# Mutating a minibinder against a PadR family transcriptional regulator

The target is a PadR family transcriptional regulator.

Target sequence: MTGKSKKGQAYRYAPAFILLFLSTENMYGAALYNKMQMEIPFCHADGAVVYRTLQDLEEEGSVKSYWDTIAPGPAKKWYQITERGLERLEEYREEIEARKKNLEFFLDSLEKIPGRPFIKK

Starting binder sequence: MIEWAKKFLEKTGGKDEYGLVFMVQVAYEEGYTPGMSEETQKRLLEAIKEFDKQKKLSEEDAKFLLDLLKEIIEAAEQ

Predicted complex (target, then binder):
């Protein structure tokens, strides 16, 4: 990954987080969305990003979906990770691990600069 | 959740089709549509399914979903 825009950073890993949450259990759209908004510390993925990402993942075969209209209450659209999705999740794990090391190097280096004033708003 | 729908409307005016469809779907799944007729529920599900196929909203579906989302927000704020 060579360049990134301010808007592109959080959206780059939306597929990874979606696959992560779906790897623990099947979820319907609202449950997944709520989980992302509540558990990811700095979630910048809005509903449009989440829904487009879900459709992209389904088109590539990493996720599949189905409507449940039989259970009582509102119909729900459920999402399920596939075997291909688990492979993609491992690819994301490797990418994220490499990125984490780079970011830790940056923060560690920044902290070691003598006399640097800390400015936080 | 209603706060997220309000922010979506402030930001986009409902013009982001993916956001509009998903916000209405989320609100519906969470039960924020009390008193919705069975006919309106079928209309909603048809609109979502058609969007999933076409990746585009007709003007008619866009107006329907936008009006519905506004009603959901208004009802929740009572």
């Amino acid at each position: 990954m060579t360049g990134k825009s301010k808007k592109g950073q959080a959206y780059r890993y939306a597929p990874a987080f979606i696959l992560l949450f779906l790897s623990t259990e099947n979820m319907y759209g609202a449950a997944l969305y709520n989980k992302m908004q509540m558990e990811i510390p700095f979630c910048h993925a809005d509903g449009a990003v989440v829904y487009r990402t879900l459709q992209d993942l389904e088109e590539e075969g990493s996720v599949k979906s189905y409507w449940d209209t039989i259970a009582p209450g509102p119909a729900k659209k459920w999402y399920q990770i596939t075997e291909r999705g688990l492979e993609r999740l491992e690819e994301y794990r490797e990418e994220i691990e490499a990125r984490k090391k780079n970011l830790e190097f940056f923060l560690d280096s920044l902290e070691k600069i003598p006399g640097r004033p800390f400015i936080k708003k | 959740m209603i706060e997220w729908a309000k922010k979506f409307l402030e930001k986009t005016g409902g013009k982001d089709e993916y956001g509009l469809v998903f916000m209405v779907q989320v609100a519906y799944e969470e039960g924020y549509t009390p008193g919705m007729s069975e006919e309106t529920q079928k209309r909603l599900l048809e609109a979502i399914k058609e969007f999933d196929k076409q990746k585009k909203l007709s003007e008619e579906d866009a107006k329907f979903l936008l009006d519905l989302l506004k009603e959901i927000i208004e009802a929740a704020e009572q």

Every structure and binding outcome described here is predicted by computation, not measured.

## Around target Tyr51

The first mutant puts leucine in place of the binder's Asp52, which hydrogen-bonds to target Tyr51 and Gln55 and forms a salt bridge with target Lys77. Predicted binding is greatly reduced. Leucine still touches Tyr51 and Gln55 but cannot make those polar bonds, the likely cause. The starting design remains the template, the best binder so far.

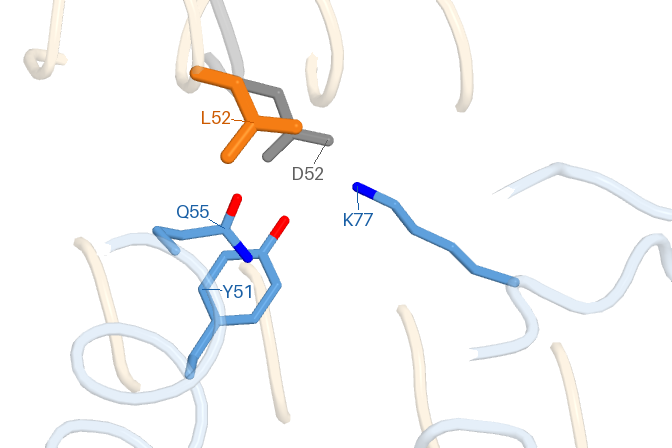
Leucine in place of Asp52 beside target Tyr51, Gln55 and Lys77, with the old side chain gray, the new orange and the target blue. Throughout, dashed lines are the polar contacts of just the one model drawn; only those that persist from model to model count as bonds in the text.

Next comes asparagine in place of Phe22, a helix 2 residue nestled among target Gly29, Tyr33, Gly47, Val50 and Tyr51. The predicted loss is large. Asparagine reaches only Gly47 and Tyr51, and is probably too small and polar for this pocket.

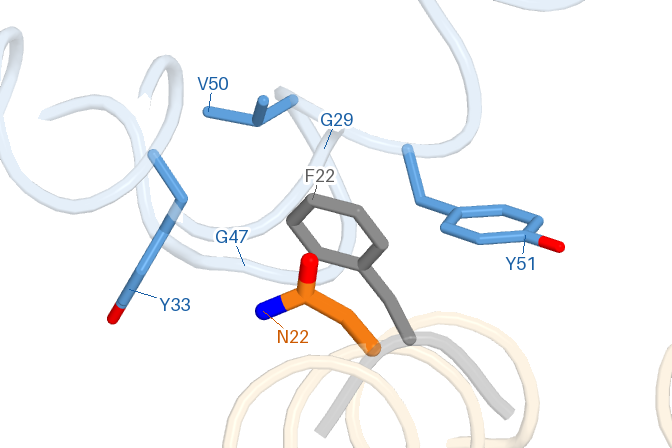
Asparagine in place of Phe22, near target Tyr33, Val50 and Tyr51.

One mutant combines histidine in place of Phe22, glutamine in place of Glu29, tyrosine in place of Phe51 and threonine in place of Asp52. Glu29 hydrogen-bonds to the target backbone at Gly29, Ala30 and Lys77, while Phe51 touches target Tyr51. Predicted binding is sharply reduced. No reliable complex emerges, and no mutation can be singled out.

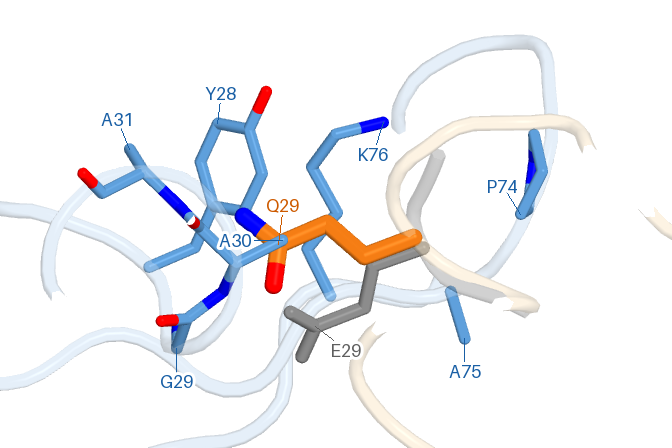
Glutamine in place of Glu29, overlaid on the template's pose near target Gly29 and Ala30.

Valine in place of Ala47 alters a helix 3 position with no persistent target contact. Predicted binding is improved, and this mutant becomes the template. Valine makes no lasting contact either, and binder Tyr28 loses its hydrogen bond to the backbone of target Ala75, so the contacts leave the gain unexplained.

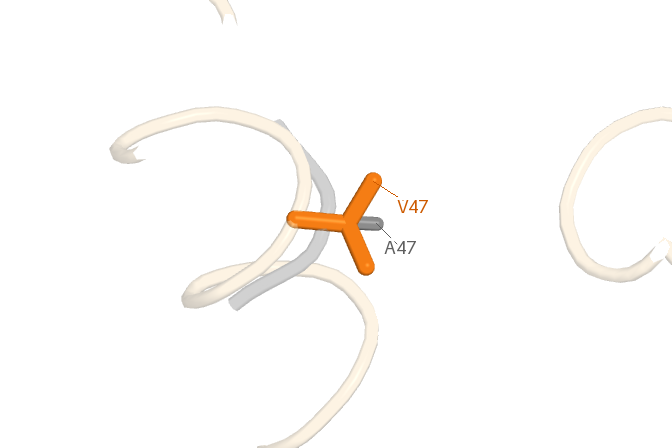
Valine in place of Ala47, with no target residue close enough to show.

Methionine goes in place of Gln25, which hydrogen-bonds to target Tyr51 and lies against Trp67 and Lys77. The result is a predicted gain, and Met25 joins the template. It rests against all three residues, suggesting that flexible nonpolar packing is worth more here than the hydrogen bond.

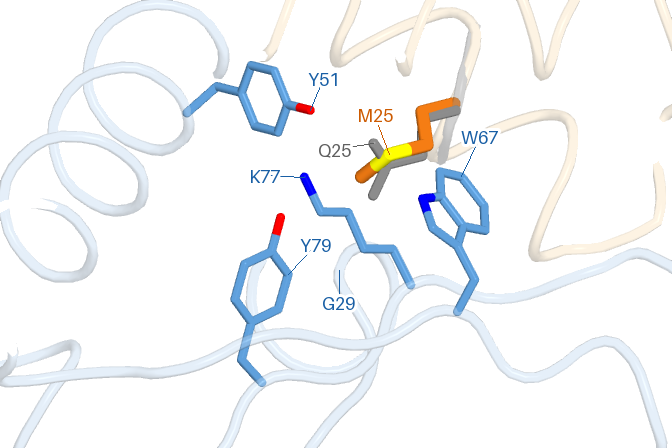
Methionine in place of Gln25, among target Tyr51, Trp67 and Lys77.

## Along helix 2 and its neighbors

Asparagine in place of Glu30 changes a residue that hydrogen-bonds to target Tyr28 and touches Ala30. Predicted binding is essentially unchanged, and the template keeps Glu30. Asparagine only grazes Ala30, so the hydrogen bond appears dispensable.

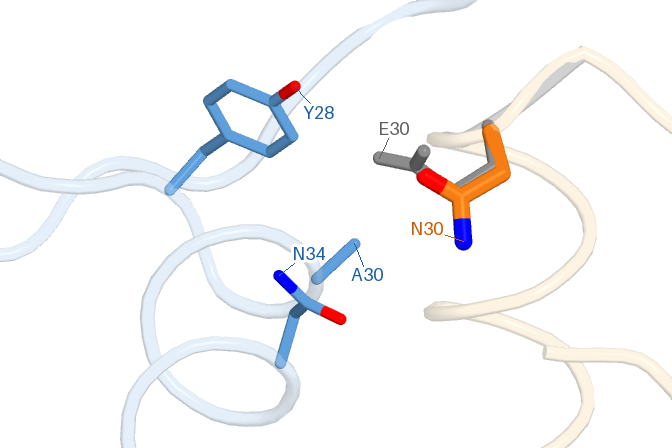
Asparagine in place of Glu30, near target Tyr28 and Ala30.

Glutamate in place of Tyr18 removes a ring lying against target Ala48, Tyr51 and Arg52. A large predicted loss follows. Glutamate forms a salt bridge with Arg52 but leaves Tyr51, and binder Phe22, Met23 and Met25 lose contacts too. Charge pairing apparently cannot replace the ring's packing.

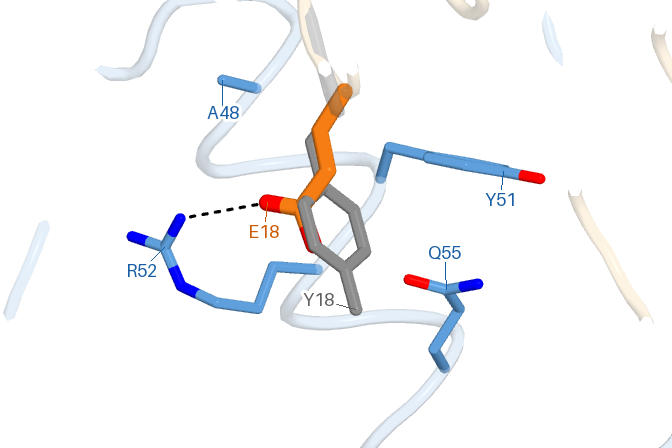
Glutamate in place of Tyr18, near target Ala48, Tyr51 and Arg52.

Glutamate in place of Tyr18 returns with glutamate in place of Lys11, lysine in place of Phe22 and serine in place of Glu30. Lys11 sits near the like charge of target Lys7. Predicted binding is greatly reduced, with no dependable binding geometry. Exchanging two interface rings for charges plausibly outweighs any relief of repulsion.

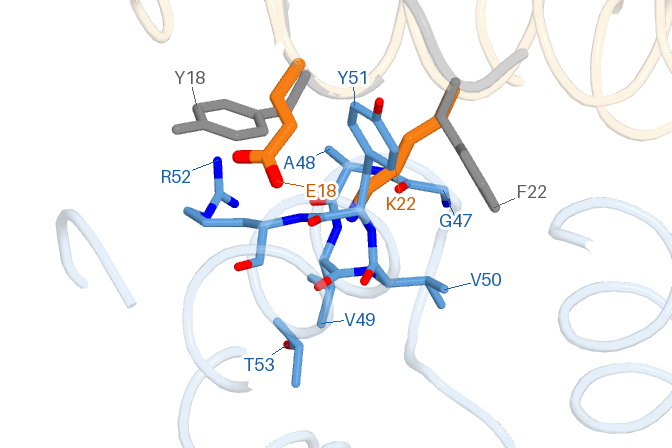
Lysine in place of Phe22 and glutamate in place of Tyr18, overlaid on the template's pose near target Tyr51 and Arg52.

The next mutant has asparagine in place of Tyr18, aspartate in place of Glu29, phenylalanine in place of Leu45 and leucine in place of Lys55. Leu45 touches target Trp67 and Ala75, and Lys55 bonds to target Gln55 and Glu59. The predicted loss is large and the binder's placement uncertain. Among other possibilities, aspartate may be too short to reach the target backbone.

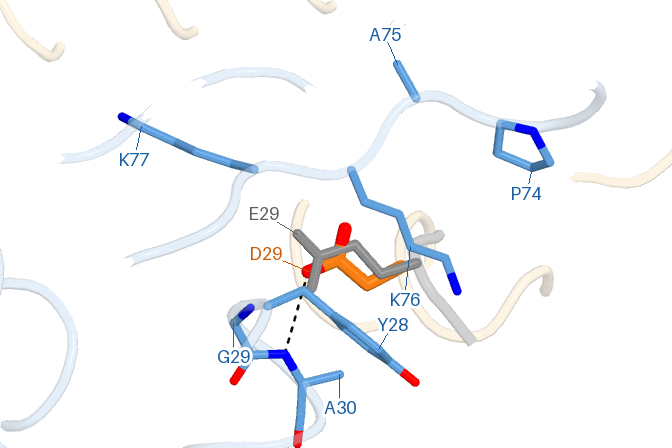
Aspartate in place of Glu29, near target Gly29, Ala30 and Lys77.

Arginine in place of Glu29, glutamine in place of Glu30 and tyrosine in place of both Leu45 and Asp52 together remove three acids, two of them bonded to target Lys77. Predicted binding is sharply reduced. The new contacts are uncertain, though disrupted polar anchoring is a reasonable explanation.

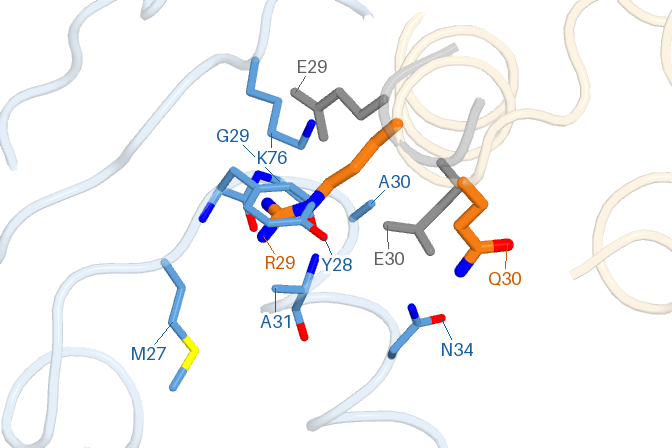
Arginine in place of Glu29 and glutamine in place of Glu30, overlaid on the template's pose near target Tyr28 and Ala30.

Another mutant carries serine in place of Trp4, methionine in place of Phe22, tyrosine in place of Met25 and valine in place of Lys49. Trp4 covers target Tyr33, Asn34 and Gln37, and Lys49 leans on target Trp67. There is a large predicted loss and no trustworthy complex, perhaps because several packing surfaces change at once.

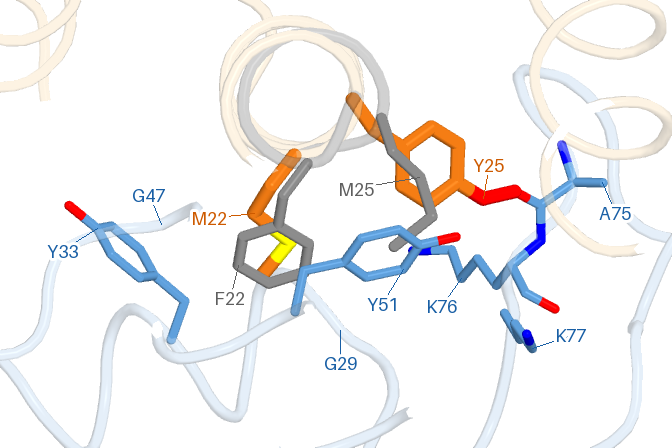
Methionine in place of Phe22 and tyrosine in place of Met25, near target Tyr33 and Tyr51.

Within helix 2, glutamate in place of Tyr18 accompanies leucine in place of both Phe22 and Tyr28, and glutamine in place of Glu29. Binder Tyr28 rests on target Pro74 and Ala75. Predicted binding is greatly reduced, leaving the arrangement unresolved. Glu18, costly on its own, probably contributes.

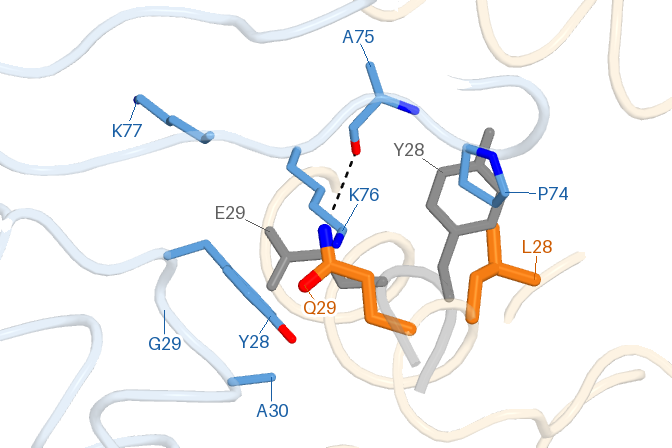
Glutamine in place of Glu29 and leucine in place of binder Tyr28, near target Pro74, Ala75 and Lys76.

## The loops and the aromatic patches

Glycine in place of Lys55 removes a loop side chain that hydrogen-bonds to target Gln55 and pairs with Glu59. Predicted binding is about the same, and the template stands. Glycine holds no lasting contact, which suggests that these bonds add little.

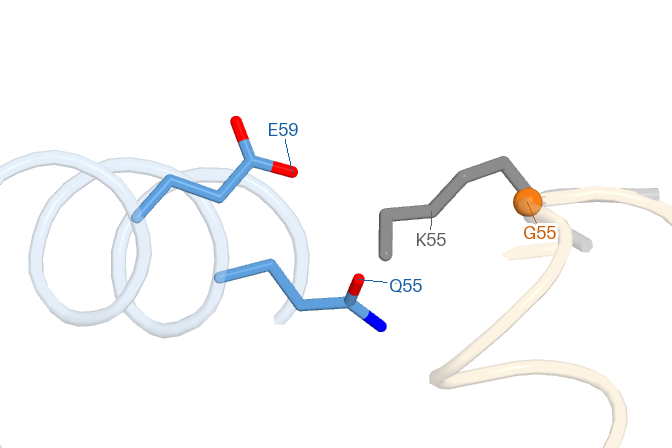
Glycine in place of Lys55, near target Gln55 and Glu59.

Serine in place of Phe22, methionine in place of binder Tyr28, tyrosine in place of Lys49 and glutamate in place of Lys55 alter residues touching target Tyr33, Pro74, Trp67 and Glu59, respectively. The predicted loss is large. Ser22 keeps only target Gly47 and Tyr51, Met28 meets target Trp67 and Ala75, Tyr49 disengages, and Glu55 approaches the like charge of target Glu59. An underfilled pocket and repulsion may both matter.

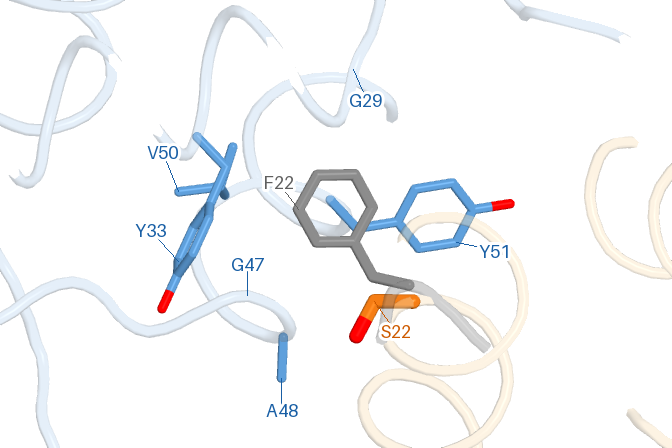
Serine in place of Phe22, near target Tyr33, Gly47 and Tyr51.

Leucine in place of Phe51 changes a helix 3 ring that touches target Tyr51. Predicted binding is sharply reduced, and no reliable complex forms in the model. Since leucine is also hydrophobic, the ring's size or shape probably matters.

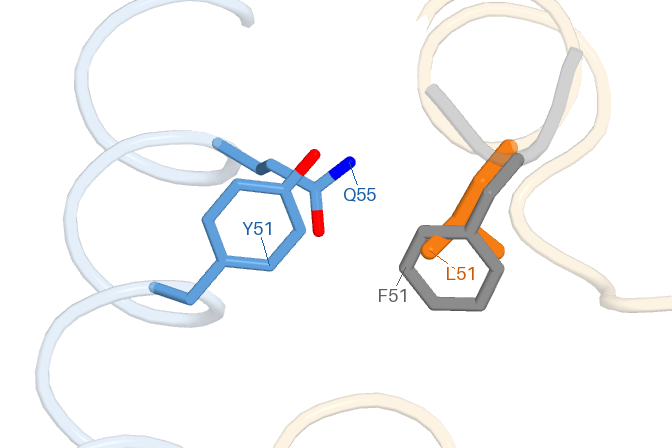
Leucine in place of Phe51, near target Tyr51 and Gln55.

Tyrosine in place of Phe22 is combined with phenylalanine in place of binder Tyr28, asparagine in place of Glu29 and valine in place of Leu45. The original residues contact the target's Tyr33 pocket and its stretch from Pro74 to Lys77. A large predicted loss results. Tyr22 loses target Gly29 and Val50, Asn29 trades the original backbone bonds for bonding to target Ala75, and Val45 lets go of Ala75, while Phe28 keeps its packing. Any of these shifts could contribute.

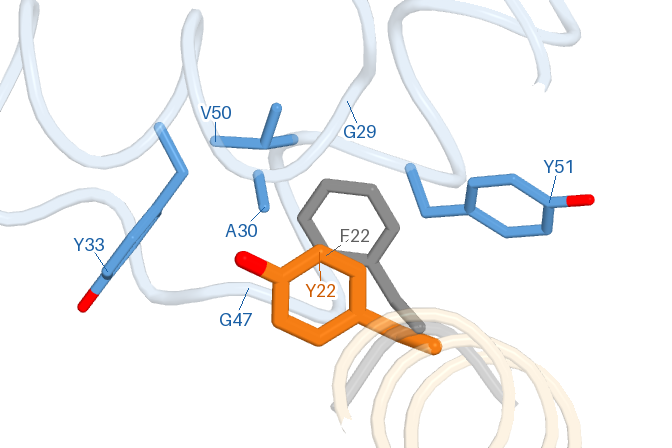
Tyrosine in place of Phe22, near target Gly29, Tyr33 and Val50.

Serine in place of Gly31 adds a side chain to a loop that just brushes target Pro74. Predicted binding is effectively unchanged, so the template retains glycine. Serine's contact is equally faint, which likely explains the tolerance.

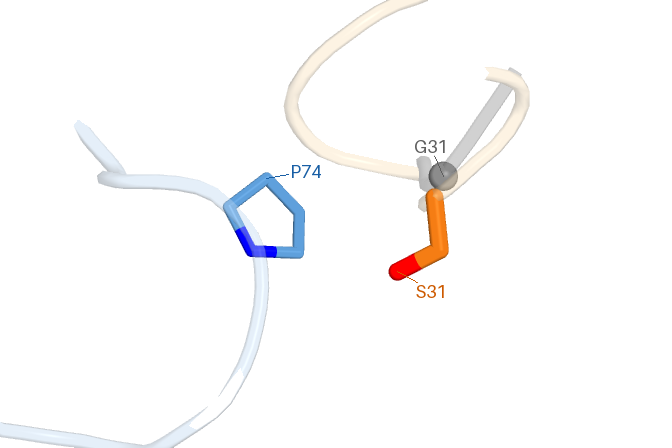
Serine in place of Gly31, near target Pro74.

## Beside target Trp67 and Tyr33

Lysine goes in place of Ile48, which sits in helix 3 against target Trp67. Predicted binding is greatly reduced, with no well-defined docking. Burying a charge in this nonpolar contact is probably costly.

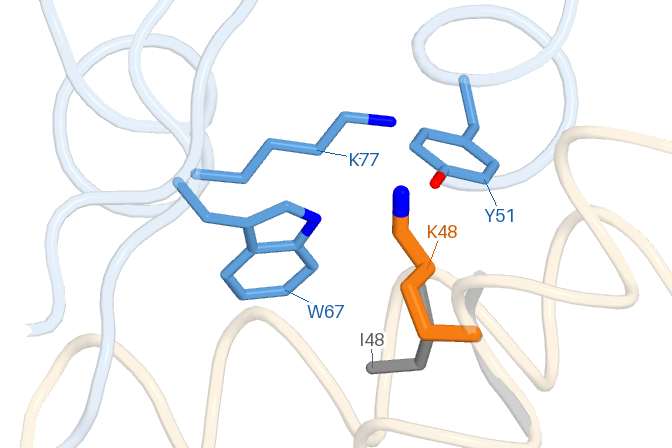
Lysine in place of Ile48, overlaid on the template's pose near target Tyr51, Trp67 and Lys77.

Arginine in place of both Trp4 and Ala62 comes with glutamate in place of Asp16 and leucine in place of Ala27. Trp4 lies on target Tyr33, Asn34 and Gln37, Asp16 skims target Ala48, and neither alanine makes a lasting contact. Predicted binding is improved, and all four mutations enter the template. Arg4 keeps Tyr33 and Gln37 and hydrogen-bonds to Asn34, Glu16 settles against Ala48, and Leu27 and Arg62 remain unengaged. Binder Met1 gains target Ala30 and Tyr33, Val26 gains target Gly29, and Met23 loses Tyr33. The added contacts may explain the gain, but no single mutation can be credited.

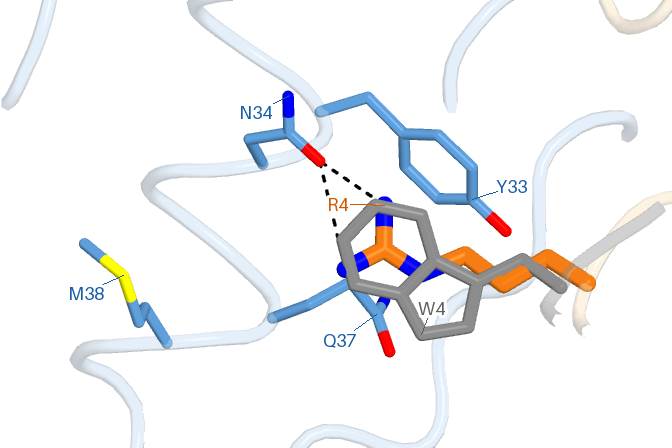
Arginine in place of Trp4, near target Tyr33, Asn34 and Gln37.

## The whole interface

The best design carries Arg4, Glu16, Met25, Leu27, Val47 and Arg62, and its predicted binding is greatly improved over the start.

Final binder sequence: MIERAKKFLEKTGGKEEYGLVFMVMVLYEEGYTPGMSEETQKRLLEVIKEFDKQKKLSEEDRKFLLDLLKEIIEAAEQ

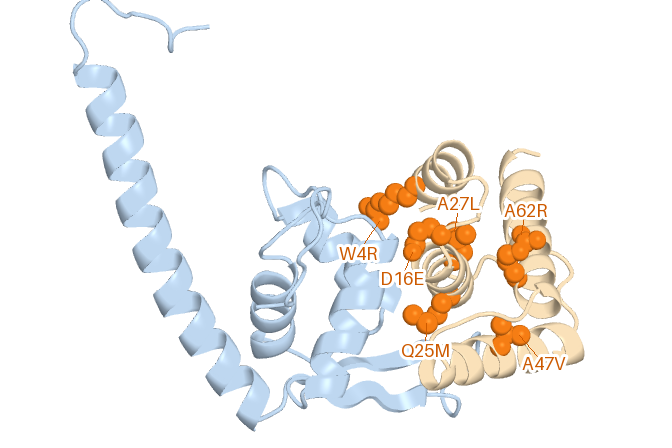
The final complex, with the target pale blue, the binder pale orange and the mutated side chains as orange spheres.

The predictions favor aromatic binder residues around target Tyr51: tyrosine at position 18 and phenylalanine at 22 and 51. Beside target Trp67 they favor the nonpolar Met25 and Ile48. Asp52 supplies a polar anchor, and Glu29 probably supplies another, although it is only ever mutated alongside other residues. Arginine is accommodated at position 4, and positions 30, 31 and 55 tolerate the single mutations tried.

The predictions argue against shrinking the central rings, placing charges in the nonpolar core, or trading the polar bonds of Asp52 for hydrophobic contact.